Mutating a nanobody against the toxin RelE

The nanobody covers a face of RelE made up of the N-terminal strand and the helices next to it, where a few hydrophobic side chains lie among many charged ones. RelE, the target, is the toxin of a toxin–antitoxin addiction module.

Target sequence: MYRVFRSEWYEKKLEKLDKSEQERIIKFEQSLKIEPYNGRPLGYKFFREKKFDGKRVIFLVYEEHQSVFLITITNKKAQQHEIDLIKSNLEVYKEELEKRIKEL

Starting binder sequence: QVQLVESGGGMVQPGGSLRLSCAASGFTFSDYDMSWVRRAPGKGPEWVSSIIVKRDMKLYADSVKGRFTISRDNAKNTLYLQMNSLKPEDTALYYCAKEGGGYNVSFFDWGQGTQVTVSS

The two are predicted to dock like this:
Amino acid sequence: MYRVFRSEWYEKKLEKLDKSEQERIIKFEQSLKIEPYNGRPLGYKFFREKKFDGKRVIFLVYEEHQSVFLITITNKKAQQHEIDLIKSNLEVYKEELEKRIKEL
Amino acid sequence: QVQLVESGGGMVQPGGSLRLSCAASGFTFSDYDMSWVRRAPGKGPEWVSSIIVKRDMKLYADSVKGRFTISRDNAKNTLYLQMNSLKPEDTALYYCAKEGGGYNVSFFDWGQGTQVTVSS
Repeated sequence: MYRVFRSEWYEKKLEKLDKSEQERIIKFEQSLKIEPYNGRPLGYKFFREKKFDGKRVIFLVYEEHQSVFLITITNKKAQQHEIDLIKSNLEVYKEELEKRIKEL
Repeated sequence: QVQLVESGGGMVQPGGSLRLSCAASGFTFSDYDMSWVRRAPGKGPEWVSSIIVKRDMKLYADSVKGRFTISRDNAKNTLYLQMNSLKPEDTALYYCAKEGGGYNVSFFDWGQGTQVTVSS
């Protein structure tokens, strides 16, 4: 099974959602433990999104670590900006994930 | 050392009920999210249900929603799964799982399981 990690930014975004939205997203997190390539790719197999009404969960799949890193929850209007920012910081996300795995 | 000991499995007829228990030790039980996972014969793991402490949520797979109820007793360090209206498709080895600290999830901390068999 895959491990699923939340970034701090993702956690802050999740906390602002209503309880029904949180339940649907946290249920999706459970599916990622078994099906890490759920959702659709954003140009790379490892760089993915899942839609929830007007919102999107953006996440990275690290097959070498059997881990998923949940990066943000965005909307359609802001999505491209957040995608571009994530692409510019892929190494930072990789290093943060590896640090968290080491701390397990 | 984390220890999880499942019990309460057995053989039941379709439509029957069982209550699974998971005795937990080696960690502060009330601080951690807990899950039930099952493995049907010849299949991979399937997530069944979770209890999310900080959000006061109970979540269920679509296949069991309305029939299964997850609960916990923090004074007894025990997780429960009440299973009603059991179907042959519910036949599996049921595992209790401790979730990772905070926002981490790990099924690596799980017990040996308890067998549930629903005979048609």

All structures and effects on binding are a model's predictions, and none has been measured. Residues are numbered sequentially along each chain, not by an antibody scheme. Each round mutates the working design, the best binder so far.

Round 1. F107E changes a CDR3 phenylalanine that rests against target M1 and K33. Carrying it, the binder forms an interaction predicted to match that of the working design, and the mutation is not kept. E107 makes a salt bridge with K33 but leaves M1, while binder Y103 and V105 add contacts. These gains may offset the lost hydrophobic contact.

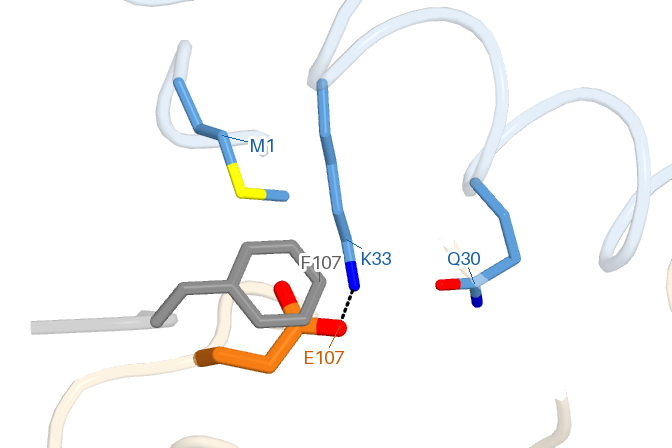
F107E beside target M1, Q30 and K33, with the old side chain in gray, the new one in orange and target residues in blue. In every panel, a dashed line is a polar contact in that particular model; the text goes by what most predictions agree on, which may be fewer bonds.

Round 2. Y103H replaces a CDR3 tyrosine lying against target R6. Relative to the working design, the binder is essentially unchanged in modelled binding, so tyrosine stays. H103 trades R6 for a backbone hydrogen bond with target R100, and binder N104 reaches target R6 and E11, which may compensate.

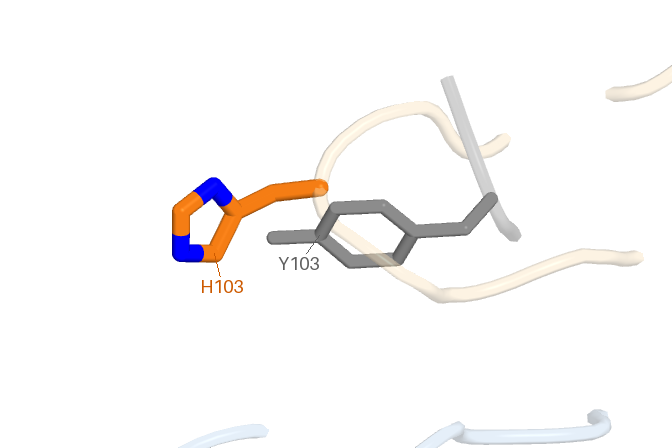
Y103H, with the old binder laid onto the new pose and no target residue near enough to draw.

Round 3. L59K puts a positive charge in place of a CDR2 leucine that sits on target helix residues E23 and I26. This pushes predicted binding sharply downward, and it is dropped. The binder has no reliable placement, so new contacts cannot be read. Lysine probably covers the hydrophobic I26 poorly, whatever attraction E23 offers.

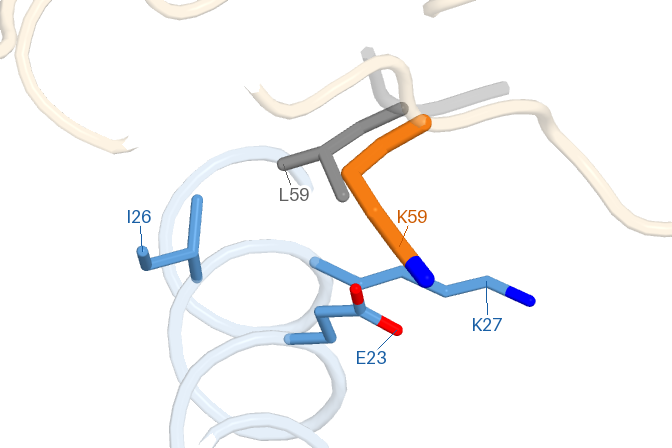
L59K with target E23, I26 and K27.

Round 4. L59D brings a negative charge to the same contact with target E23 and I26. The modelled interface is far less stable, and leucine remains. Again no trustworthy pose emerges. Aspartate offers I26 little nonpolar surface and may also repel E23.

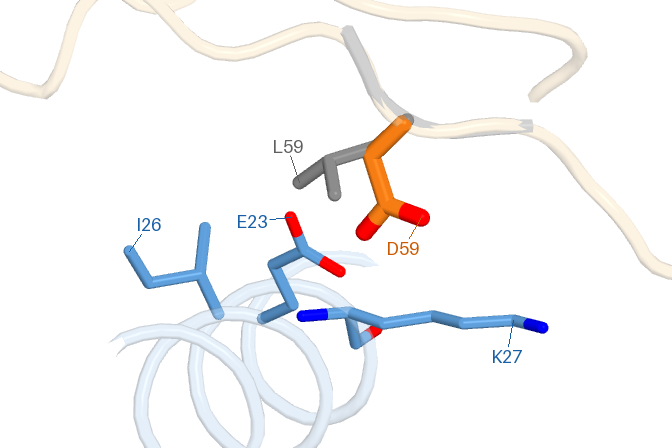
L59D laid onto the earlier design's pose, near target E23, I26 and K27.

Round 5. L59F swaps the leucine on target E23 and I26 for a larger, aromatic side chain. The mutation greatly weakens predicted binding and is discarded. F59 keeps both partners and adds target K27, binder K54 pairs with target E15, and binder Y103 gains contacts. None of this explains the loss, though a rigid ring may fit the site less well than a branched chain.

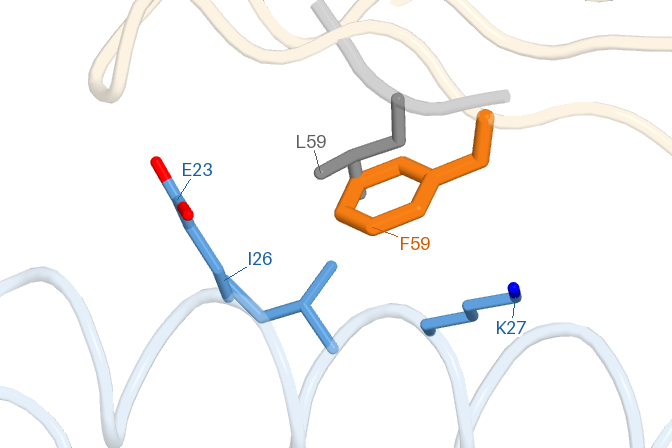
L59F alongside target E23, I26 and K27.

Round 6. F107L replaces the CDR3 ring on target M1 and K33 with a smaller hydrophobic group. The computed verdict on binding is strongly favorable, and F107L enters the working design. L107 holds both contacts. Binder Y103 gains a backbone-to-backbone hydrogen bond with target R6 and touches target E8, while binder V105 meets target V4. F107E brings the same additions without benefit, so leucine's advantage may lie in letting the loop settle while still covering M1.

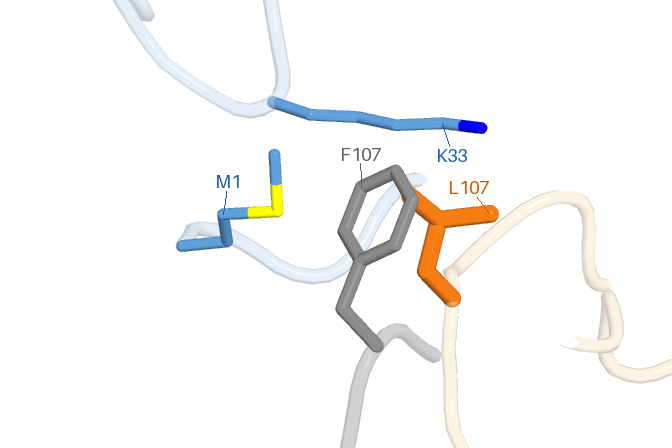
F107L with target M1 and K33.

Round 7. R55Q neutralizes a CDR2 arginine that forms salt bridges with target E11 and E15, leans on L14 and I26, and sits near the target's like-charged R6. The resulting interaction is predicted to be weaker than the working design's, so arginine stays. Q55 retains I26 and makes a backbone hydrogen bond with target K19. Binder K54 takes over the pairing with E11, apparently without making up for everything lost.

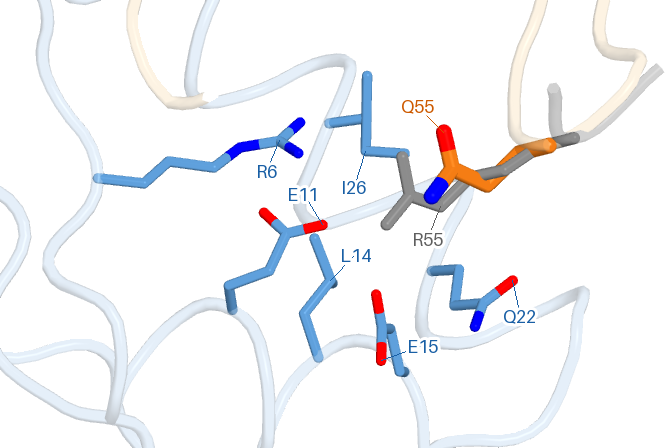
R55Q among target R6, E11, L14, E15, Q22 and I26.

Round 8. N104G removes a CDR3 side chain that touches target F5. Compared with the working design, the binder is severely impaired in predicted binding, and the mutation is rejected. G104 has no lasting contact, and hydrogen bonds from binder Y60 to target K27 and binder S106 to target V4 disappear. Glycine's flexibility may loosen the loop along the target strand.

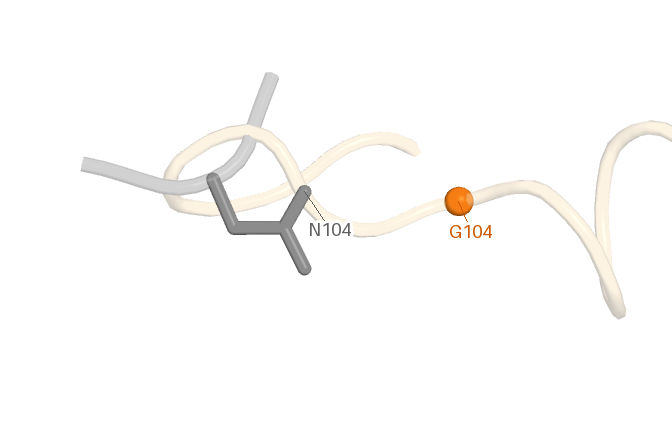
N104G, with the old binder superposed on the new pose and no target residue within drawing range.

Round 9. L59D returns, now alongside F107L, replacing the leucine that meets target E23 and I26. It drives computed binding far downward and is not adopted. The binder once more lacks a dependable pose, which suggests that the altered CDR3 cannot make up for losing this CDR2 contact.

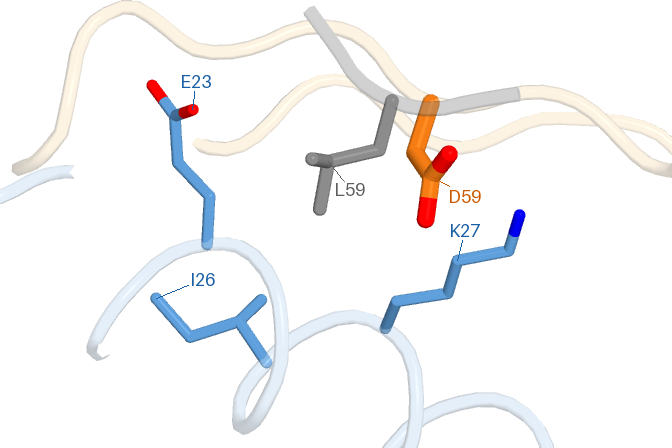
L59D next to target E23, I26 and K27.

Round 10. F108E makes an acid of the CDR3 phenylalanine that lies against target R3 and the target's C-terminal L104. The interface is predicted to be more stable, and the working design becomes F107L+F108E. E108 lets go of target L104 but stays against R3 and now forms a salt bridge with it. Complementing that charge seems to be worth more than the ring's packing.

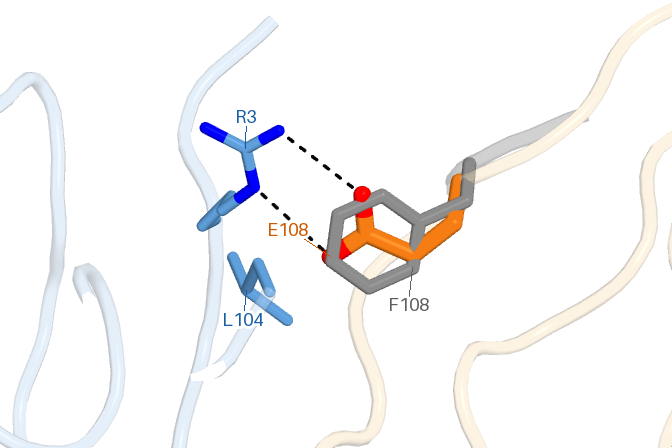
F108E with target R3 and L104.

Round 11. M57L alters a CDR2 methionine that spans target K19, Q22 and E23. It leaves expected binding about as it is, and methionine is retained. L57 keeps K19 and E23, the backbone hydrogen bond with K19 passes from binder D56 to R55, and binder L107 slips off target K33. The site appears to accept either hydrophobic side chain.

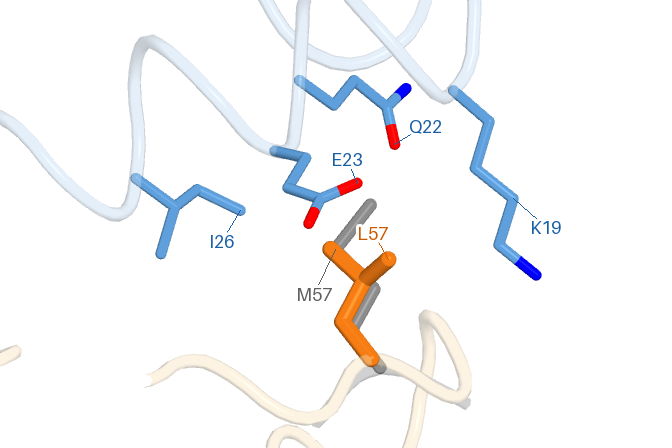
M57L beside target K19, Q22, E23 and I26.

Round 12. N104D turns the binder's amide on target F5 into an acid of nearly the same shape. The predicted effect on binding is unfavorable, so asparagine stays. D104 still touches F5, but binder E108 loses its packing against target R3. A charge may be costly to bury next to the aromatic ring, or may disturb the rest of the loop.

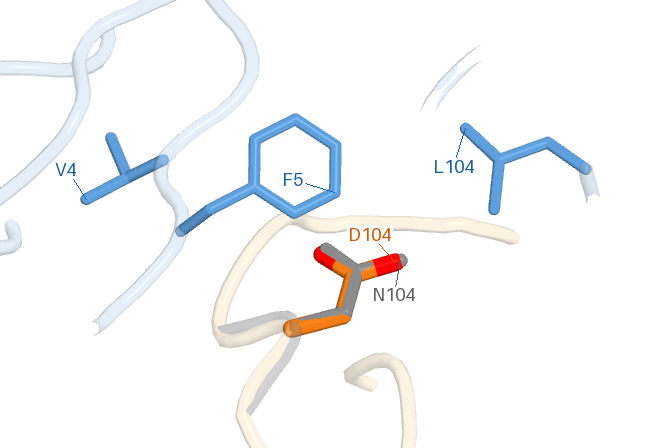
Binder N104D near target V4, F5 and L104.

Round 13. R55K keeps the charge of an arginine that now pairs with target E11 and contacts L14 and I26, still close to target R6. With lysine, the modelled interaction is about as strong as the working design's, and the mutation is not carried forward. K55 pairs with target E15 instead, hydrogen-bonds to Q22 and stays on I26, which binder M57 also reaches. One salt bridge plausibly substitutes for the other.

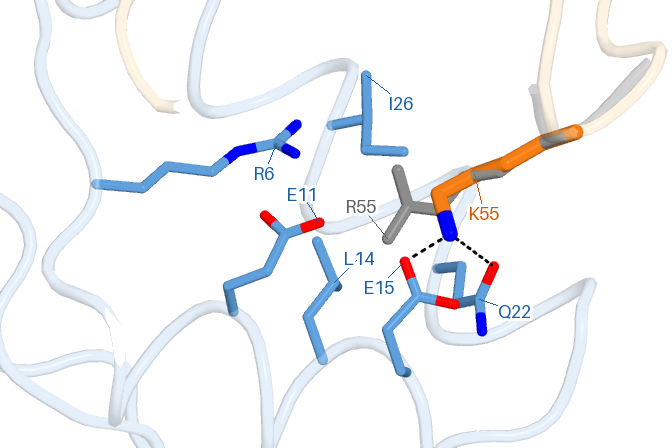
R55K amid target R6, E11, L14, E15, Q22 and I26.

Round 14. I52Y enlarges a CDR2 isoleucine that only grazes target I26. The binder is roughly unchanged in computed binding, and the working design stands. Y52 settles on I26 and hydrogen-bonds to target Q30, while binder V37 meets target M1 and binder M57 meets I26. However, binder R55 leaves target L14 and binder L107 leaves target K33, so gains and losses may cancel.

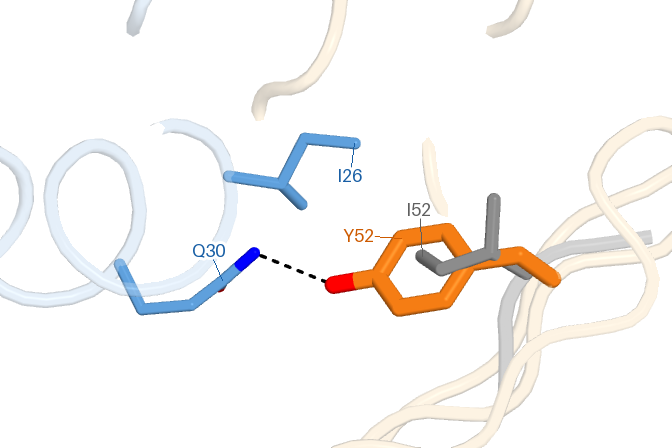
I52Y with target I26 and Q30.

Round 15. R55Q recurs, this time on F107L+F108E, where the arginine lies on target L14 and I26 and pairs with E11 alone. It moves predicted binding essentially nowhere and is not kept. Q55 again touches I26 and makes a backbone hydrogen bond with target K19. The difference from round 7 may arise because arginine here has no salt bridge with target E15 to lose.

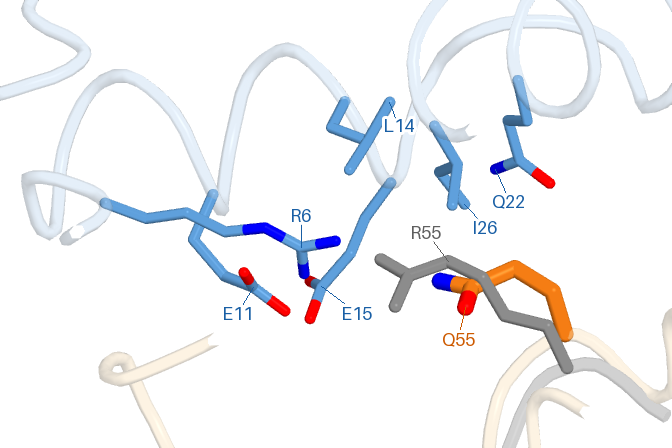
R55Q shown with target R6, E11, L14, E15, Q22 and I26.

Round 16. N104L makes the CDR3 asparagine on target F5 hydrophobic. The modelled interface is much less stable, and the mutation is dropped. The leucine touches target R3 as well as F5, but binder S106 loses its hydrogen bonds to the backbone of target V4, and binder V105 loses its bond to target K33. The extra packing probably comes at the cost of the loop's alignment with the strand.

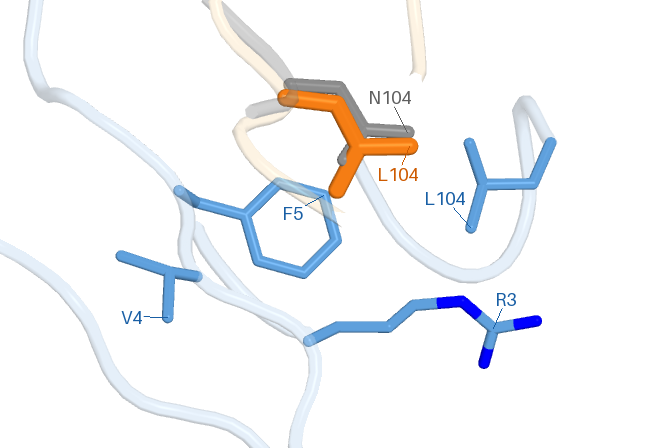
Binder N104L beside target R3, V4, F5 and L104.

The best design overall is F107L+F108E. It is predicted to bind far better than the starting nanobody, and its interface is modelled with confidence.

Final binder sequence: QVQLVESGGGMVQPGGSLRLSCAASGFTFSDYDMSWVRRAPGKGPEWVSSIIVKRDMKLYADSVKGRFTISRDNAKNTLYLQMNSLKPEDTALYYCAKEGGGYNVSLEDWGQGTQVTVSS

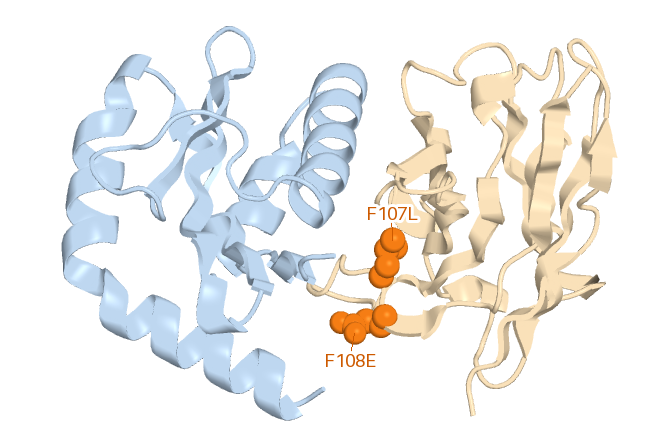
The whole final complex, with the target in pale blue, the binder in pale orange and the side chains of F107L+F108E as orange spheres.

The predictions favor a binder whose CDR3 runs along RelE's N-terminal strand, with binder Y103, V105 and S106 bonding backbone to backbone with target R6 and V4. In that loop, position 107 does best with a compact hydrophobic side chain on target M1 and K33, and position 108 with an acid facing target R3. Binder position 104 favors asparagine on target F5 over glycine, aspartate or leucine, while 103 accepts tyrosine or histidine.

On the helices, the predictions favor leucine at binder position 59, over target E23 and I26. Positions 52 and 57 tolerate the substitutions tried, and 55 accepts lysine or glutamine in the final background, although glutamine is costly before F108E. Binder P45, W47 and W110 supply framework packing, and binder D62 and E99 pair with target K27 and K33, but no mutation tests their importance. The changes to avoid are a charge or a ring at 59 and anything that pulls CDR3 off the strand, even if it adds contacts.